Target, UPF0102 protein Sthe_0473: MTRRRLGDAGERHAERVLTARGWRILDRQWRGEAGEIDLVALDGDVLVLVEVKTRRGDRFGTAEEAVSPAKAARLLALGEEYVAAHPEHSERVWRVDLVAITLDARGAVERLTHVPDAYYTG

Starting minibinder: MKEIDYDSPEAKALKKKLDELFAEVVKKEPNPIIVIAKKIRKYELYTEGLLTGNVEEMIEEMEKLVN

Here is the predicted structure of the unmutated complex.
Amino acid sequence: MTRRRLGDAGERHAERVLTARGWRILDRQWRGEAGEIDLVALDGDVLVLVEVKTRRGDRFGTAEEAVSPAKAARLLALGEEYVAAHPEHSERVWRVDLVAITLDARGAVERLTHVPDAYYTG
Amino acid sequence: MKEIDYDSPEAKALKKKLDELFAEVVKKEPNPIIVIAKKIRKYELYTEGLLTGNVEEMIEEMEKLVN
Repeated sequence: MTRRRLGDAGERHAERVLTARGWRILDRQWRGEAGEIDLVALDGDVLVLVEVKTRRGDRFGTAEEAVSPAKAARLLALGEEYVAAHPEHSERVWRVDLVAITLDARGAVERLTHVPDAYYTG
Repeated sequence: MKEIDYDSPEAKALKKKLDELFAEVVKKEPNPIIVIAKKIRKYELYTEGLLTGNVEEMIEEMEKLVN
């Protein structure tokens, strides 16, 4: 079982959960110049870029990886870039969320933590 | 995966308490990267508290983040 297959499974699970909440998935693995975002969705009229992090059993390591200054800046830049590339969304309020998925030893989802607006401080 | 009822009185009470404590973090912490890390930690404590029932432990962990 590879890290890529675990990450793909996590992204699929996040998509299912968000869809069940009524979100509409617009894009997957969208690539801009600043990098790649795992999901782009609509929560009603709000555009949401979703970073999905999948890990086994260690919740404490995820916070450090999610908050490096370079990562926060990159994700916010991706949001600006997405809106610039999609004029139909240019007037929407938008944000970046984190979905952290913890897997058990067998690769099944143990927990999903959804952090709305994870990279905004104000 | 266990289901969380985010609309339950227990979920709302825990969320309110953690949000109150997080407001103190925002007031005291000048480094925005640290504020982001503590926001993520708040939501992890919220999720863990609802999954395990260890609500008071999660509040204590959040209190440590304020200081």

All structures and binding effects described here are computed, and none is measured.

## Candidate 1

The starting design, which is the first template, receives Met1 to Phe, Ala37 to Glu, Thr47 to Asn and Leu51 to Met. Met1 has no lasting target contact. On the binder's second helix, Ala37 grazes target Val67, while Thr47 and Leu51 rest against target Arg111.

Following these edits, the complex is predicted to be less stable. Phe1 reaches target Arg111 and Leu112, but Asn47 only brushes target Thr113 and His114, and Glu37 and Met51 find no steady partner. Binder Glu48 also loses its salt bridge to Arg111. The helix's loosened hold on this arginine may explain the decline.

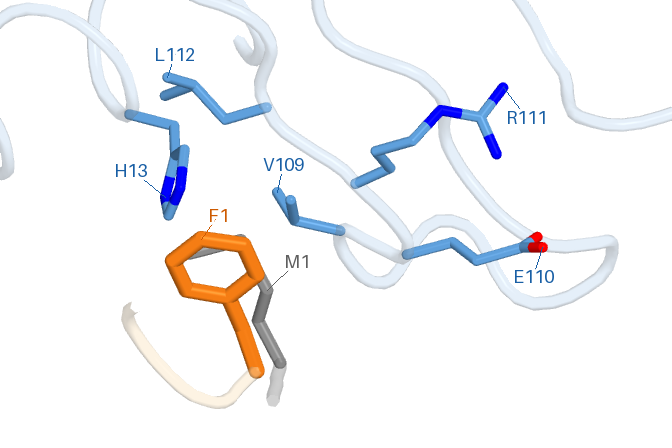
Met1 to Phe, with the old side chain in gray, the new one in orange, and target residues including Arg111 and Leu112 in blue. Only one of the repeated predictions is pictured each time, with dashes for its possible hydrogen bonds; a bond that most other predictions lack is treated as absent in the text.

## Candidate 2

The edits are Val35 to Gln and Lys39 to Tyr. Val35 lightly touches target Thr121. Lys39 lies against target Val115 and Ala118 and hydrogen-bonds to the target backbone at Asp117 and Tyr120.

The substitutions greatly reduce predicted affinity. Tyr39 keeps the nonpolar contacts but bonds to the backbone of target Pro116 instead. Gln35 makes no steady contact, and binder Ile33 leaves target Val67. A tyrosine hydroxyl probably cannot replace the lysine amine, which can serve several backbone carbonyls at once.

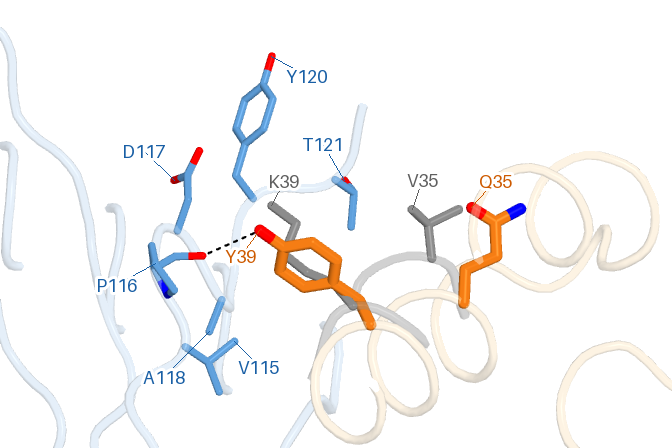
Lys39 to Tyr and Val35 to Gln, with target Val115 through Ala118, Tyr120 and Thr121.

## Candidate 3

This candidate carries Glu44 to Gln and Leu51 to Arg. Glu44 makes only marginal contact with target Arg55, Arg59, Thr62 and Thr113, and Leu51 leans on target Arg111.

Relative to the template, modelled binding deteriorates sharply. Gln44 meets target Phe60 and binder Ala37 gains target Ala63, but Arg51 sits close to the like-charged Arg111. Removing an acid and adding a base likely suits this arginine-rich surface poorly.

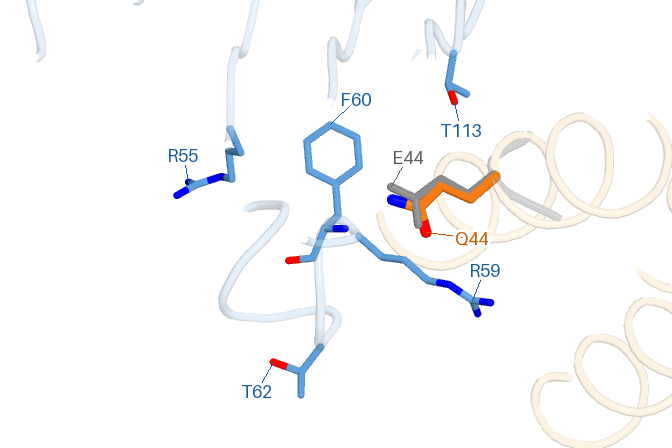
Glu44 to Gln, with target Arg55, Arg59, Phe60, Thr62 and Thr113.

## Candidate 4

The edits are Ile36 to Val, Tyr43 to Met, Glu48 to Gln and Leu51 to Phe. Ile36 contacts target Val67, Tyr119 and Thr121, and Tyr43 covers target Val115 and Pro116. Glu48 and Leu51 both engage target Arg111.

After these edits, the computed complex is much less stable. Val36 loses Tyr119, Met43 loses Pro116, and Gln48 touches target Asp58, Phe60 and Arg111 without a salt bridge. Phe51 meets target Glu110 and Arg111, and binder Thr47 gains a hydrogen bond to target Thr113. Reduced nonpolar packing may outweigh these gains, although no edit is isolated.

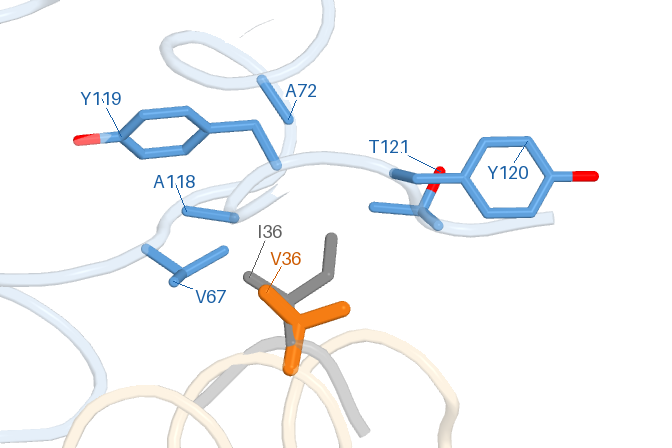
Ile36 to Val, with target residues including Val67, Tyr119 and Thr121.

## Candidate 5

Lys39 to Leu is paired with Tyr43 to Leu. The original residues, one helical turn apart, share target Val115, and Lys39 also bonds to the target backbone.

The substitutions strongly reduce expected affinity. The binder cannot be placed reliably, so its new contacts are unknown. A leucine side chain offers neither hydrogen bonds nor a broad ring, and either deficit could matter.

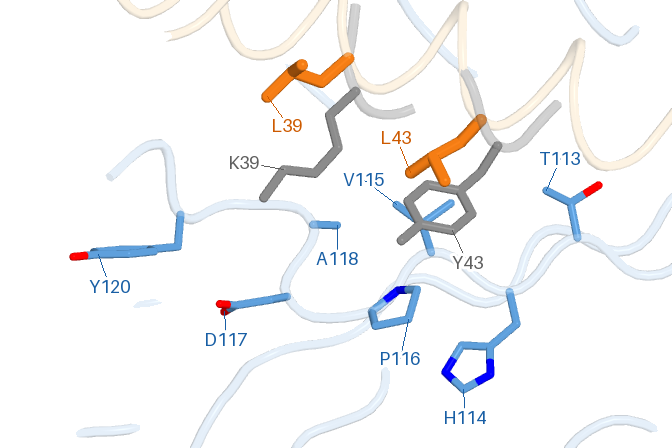
Lys39 to Leu and Tyr43 to Leu, overlaid on the template's pose, with target Val115, Pro116, Asp117 and Tyr120.

## Candidate 6

The edits are Tyr6 to Trp, Ile33 to Trp, Ile36 to Trp and Ile40 to Arg. Tyr6, in a loop, has no steady partner. The isoleucines cover a largely nonpolar target surface: Ile33 at Val67 and Pro69, Ile36 at Val67, Tyr119 and Thr121, and Ile40 at Leu98 and Val115.

Against the template, predicted binding deteriorates severely, and no dependable arrangement emerges. The tryptophans may be too bulky, and Arg40 would bring a charge into a hydrophobic site.

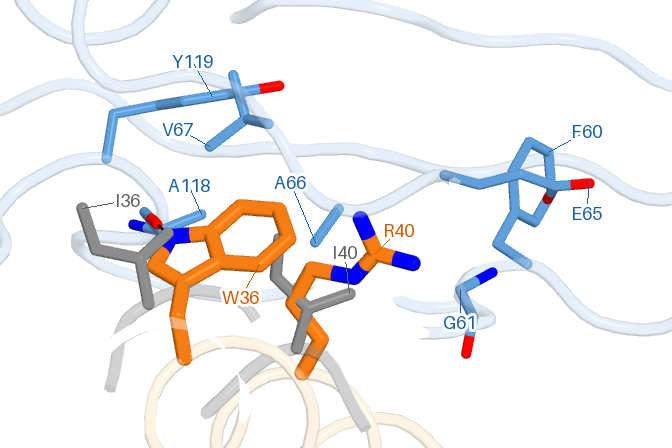
Ile36 to Trp and Ile40 to Arg, with target residues including Phe60, Val67 and Tyr119.

## Candidate 7

Lys39 to Phe and Tyr43 to Glu replace the binder residues that flank target Val115 and reach into the loop following it.

Following these edits, the modelled complex is far less stable, and its geometry is uncertain. Phe39 cannot make the lysine's hydrogen bonds, and Glu43 would put a charge against target Val115 and Pro116. Both are plausible causes.

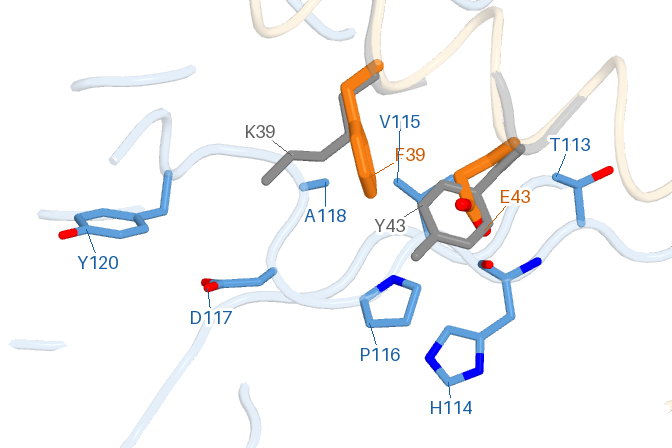
Lys39 to Phe and Tyr43 to Glu, overlaid on the template's pose, with target Val115, Pro116, Asp117 and Tyr120.

## Candidate 8

The edits are Met1 to Leu, Tyr6 to Phe, Glu44 to Pro and Glu48 to Leu. Met1 and Tyr6 lack steady contacts, Glu44 skims the region around target Arg55 and Thr62, and Glu48 pairs with target Arg111.

The substitutions greatly reduce computed affinity, leaving no trustworthy placement. Proline probably distorts the binding helix, and the loss of both acids beside the target's arginines may add to the cost.

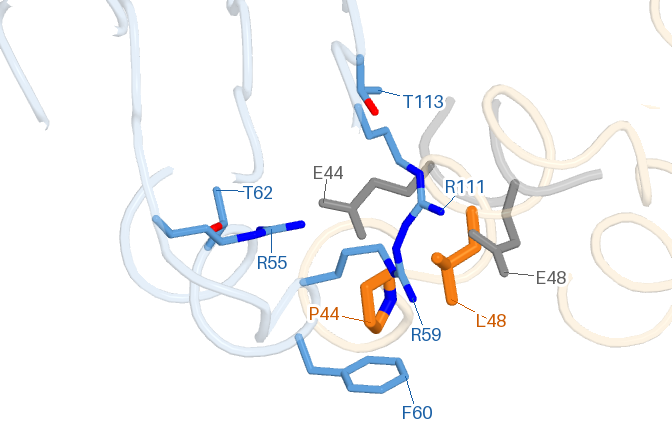
Glu44 to Pro and Glu48 to Leu, overlaid on the template's pose, with target Arg55, Arg59, Phe60 and Arg111.

## Candidate 9

This candidate combines Ile33 to Tyr with Tyr43 to Ala. Ile33 sits against target Val67 and Pro69, and Tyr43 against target Val115 and Pro116.

Compared with the template, predicted binding deteriorates. Tyr33 retains only Pro69 and Ala43 only Val115, while binder Met1 gains target Glu110. Less complete packing at the two edited sites is the likely reason.

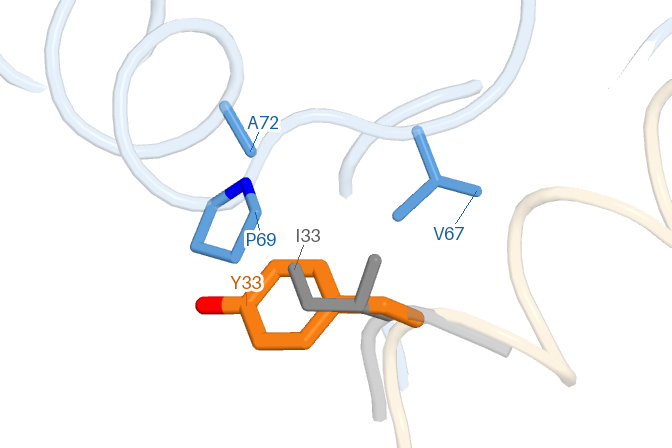
Ile33 to Tyr, with target Val67, Pro69 and Ala72.

## Candidate 10

The edits are Tyr6 to Trp and Lys39 to Tyr. Tyr6 has no lasting contact, whereas Lys39 holds the target backbone at Asp117 and Tyr120.

With these edits, the complex is expected to be much less stable, and its contacts cannot be assigned. Candidate 2 shares Lys39 to Tyr, which makes that edit the more likely cause.

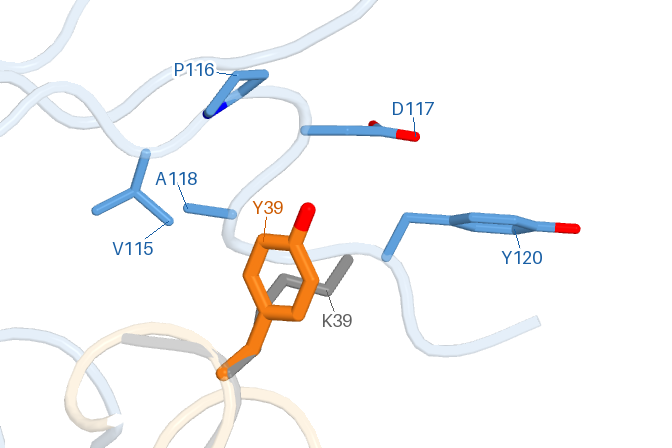
Lys39 to Tyr, overlaid on the template's pose, with target Val115 through Ala118 and Tyr120.

## Candidate 11

Glu48 to Tyr is paired with Glu57 to Lys. Glu48 forms a salt bridge with target Arg111, while Glu57, on the third helix, has no steady target contact.

The substitutions enhance predicted affinity, and both enter the template. Tyr48 lies against target Phe60 and Arg111, and Lys57 has no partner on the target. Binder Glu44 takes over the salt bridge to Arg111 and hydrogen-bonds to target Thr113. Added ring packing with the arginine still paired may explain the gain, though a contribution from Lys57 cannot be excluded.

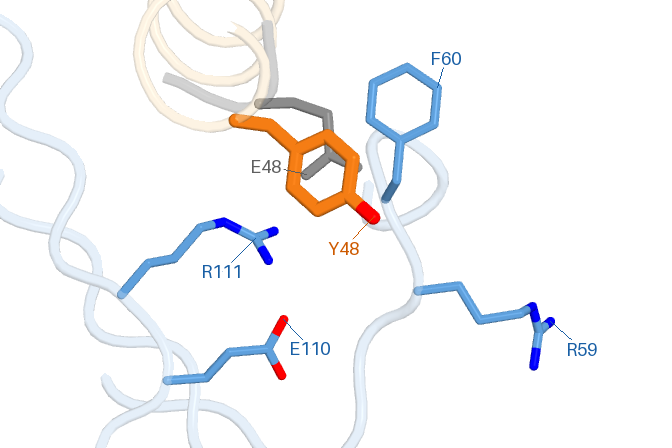
Glu48 to Tyr, with target Arg59, Phe60, Glu110 and Arg111.

## Candidate 12

The edits are Tyr43 to Glu and Leu45 to Phe. Tyr43 covers target Val115 and Pro116, and in this template Leu45 touches target Phe60.

Relative to the template, computed binding deteriorates sharply, and the binder's position is unresolved. Phe45 keeps its site nonpolar, so the likelier cause is the charge that Glu43 would bring to a hydrophobic patch, as in candidate 7.

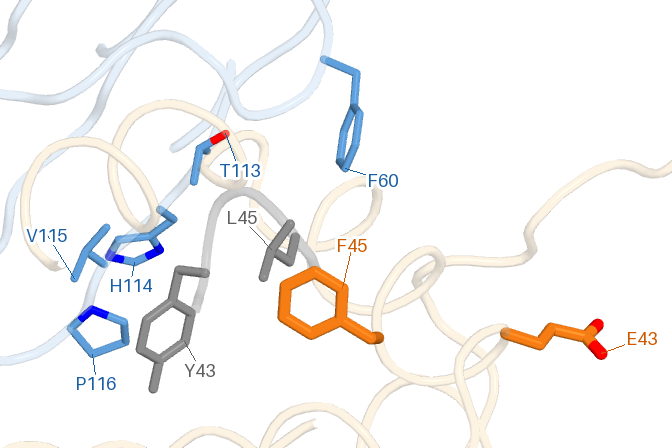
Tyr43 to Glu and Leu45 to Phe, overlaid on the template's pose, with target Phe60, Val115 and Pro116.

## Candidate 13

This candidate carries Glu44 to Arg and Tyr48 to His. Glu44 forms salt bridges with target Arg55 and Arg111 and a hydrogen bond to target Thr113. Tyr48 contacts target Phe60 and Arg111.

Following these edits, the predicted complex is far less stable and has no reliable geometry. Reversing the charge at position 44 probably turns attraction to the arginines into repulsion. The effect of His48 cannot be separated out.

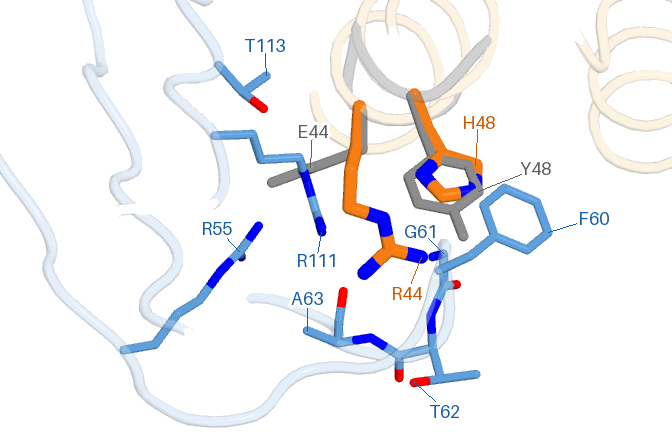
Glu44 to Arg and Tyr48 to His, overlaid on the template's pose, with target Arg55, Phe60, Arg111 and Thr113.

## Candidate 14

The edits are Ile34 to Val, Ala37 to Phe, Lys42 to Met and Tyr48 to Glu, which restores the starting residue. Ile34 and Lys42 lack steady contacts, Ala37 grazes target Val67, and Tyr48 rests on target Phe60 and Arg111.

The substitutions enhance modelled affinity, and all four are carried forward. Phe37 spreads across target Ala63, Glu64 and Val67. Glu48 keeps Phe60 and forms salt bridges with target Arg59 and Arg111. Elsewhere on the binder, Val35 gains target Thr121 and Ile40 gains target Thr62 and Ala63, while Ile36 loses Val67 and Lys39 loses target Val115 and Tyr120. The ring likely fills space that alanine leaves open, and the added charge pairing may also help, but neither effect is isolated.

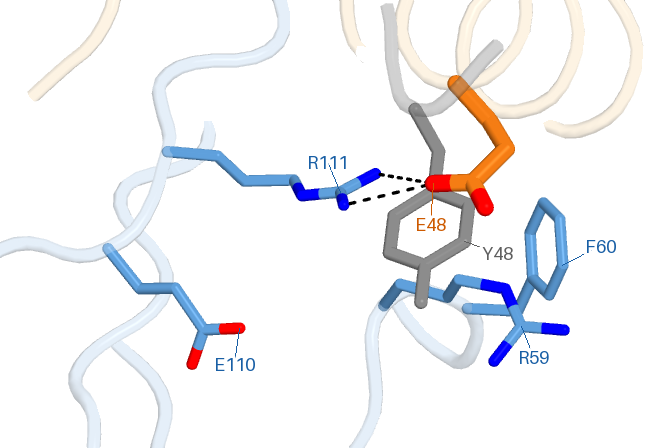
Tyr48 to Glu, with target Arg59, Phe60, Glu110 and Arg111.

## Candidate 15

Ile40 to Lys is combined with Tyr43 to Arg. Ile40 nestles among target Thr62, Ala63, Leu98 and Val115, and Tyr43 covers target Val115 and Pro116.

Against the template, expected binding deteriorates severely, and no dependable placement results. Both edits put positive charges on largely nonpolar surface, where removing them from water is probably costly.

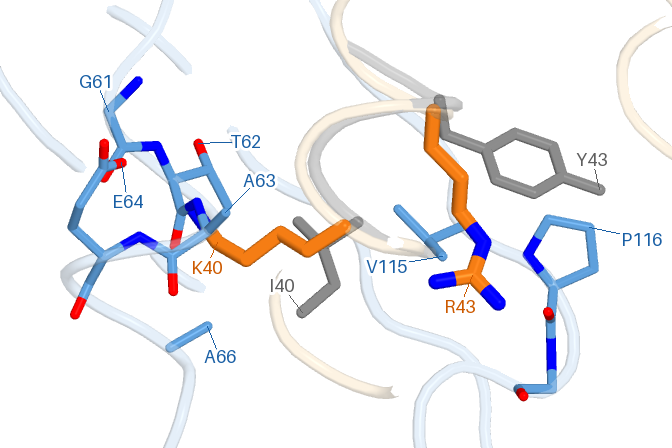
Ile40 to Lys and Tyr43 to Arg, overlaid on the template's pose, with target Thr62, Ala63, Val115 and Pro116.

## Candidate 16

The edits are Pro32 to Ala and Leu45 to Phe. Pro32, early in the binding helix, touches target Thr121, and Leu45 touches target Phe60.

Following these edits, the complex is predicted to be more stable, and both are kept. Ala32 only brushes Thr121, while Phe45 sets its ring against Phe60. Binder Lys39 regains target Val115 and its bond to the Tyr120 backbone, and binder Arg41 bonds to the Phe60 backbone. Binder Glu44 loses a backbone bond to target Gly61 but no longer lies near the like-charged target Glu64. Aromatic packing and a small resettling of the helix may explain the gain, and either edit could contribute.

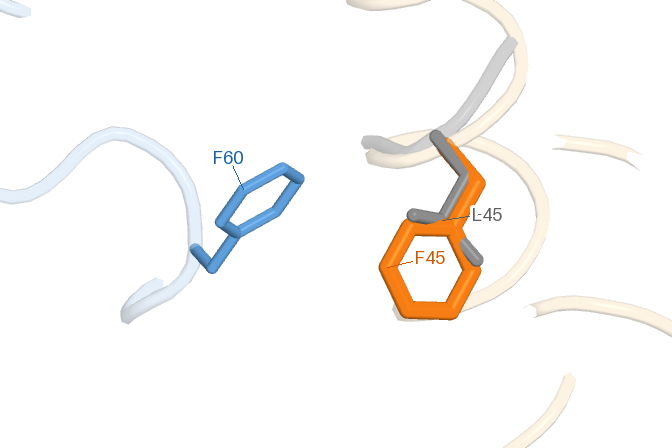
Leu45 to Phe, with target Phe60.

## Resulting design

Candidate 16 is the best design overall, with far better predicted binding than the start. It carries Pro32 to Ala, Ile34 to Val, Ala37 to Phe, Lys42 to Met, Leu45 to Phe and Glu57 to Lys, and its interface is modelled with confidence.

Final sequence: MKEIDYDSPEAKALKKKLDELFAEVVKKEPNAIVVIFKKIRMYEFYTEGLLTGNVEKMIEEMEKLVN

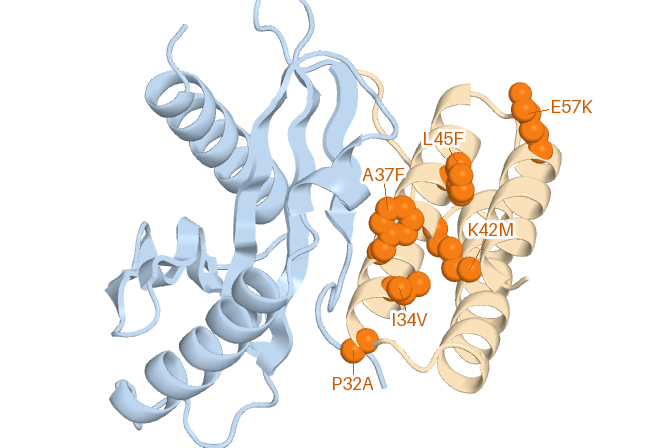
The final complex, with the target in pale blue, the binder in pale orange, and side chains that differ from the start as orange spheres.

## What the predictions favor

The predictions favor a binding helix with a continuous nonpolar face. Binder Ile33 and Phe37 surround target Val67, Ile36 meets target Tyr119 and Thr121, Ile40 reaches target Leu98 and Val115, and Tyr43 covers target Val115 and Pro116. Phenylalanines at position 37 and at position 45, beside target Phe60, accompany gains, although neither is tested alone.

Polar residues are favored where they have specific partners. Binder Lys39 bonds to the target backbone at Asp117 and Tyr120, Arg41 pairs with target Glu64, and Glu44 bonds to target Thr62 and Ala63. Position 48 accepts glutamate, pairing with target Arg59 and Arg111, or tyrosine when Glu44 pairs with Arg111. Binder Thr47 and Leu51 complete the packing around that arginine.

Judging from combined edits, the predictions disfavor replacing Lys39, shrinking Tyr43, placing charges at positions 40 or 43, and putting large rings at 33 or 36. They also argue against proline in the middle of the helix and positive charge at 44 or 51, facing the target's arginines.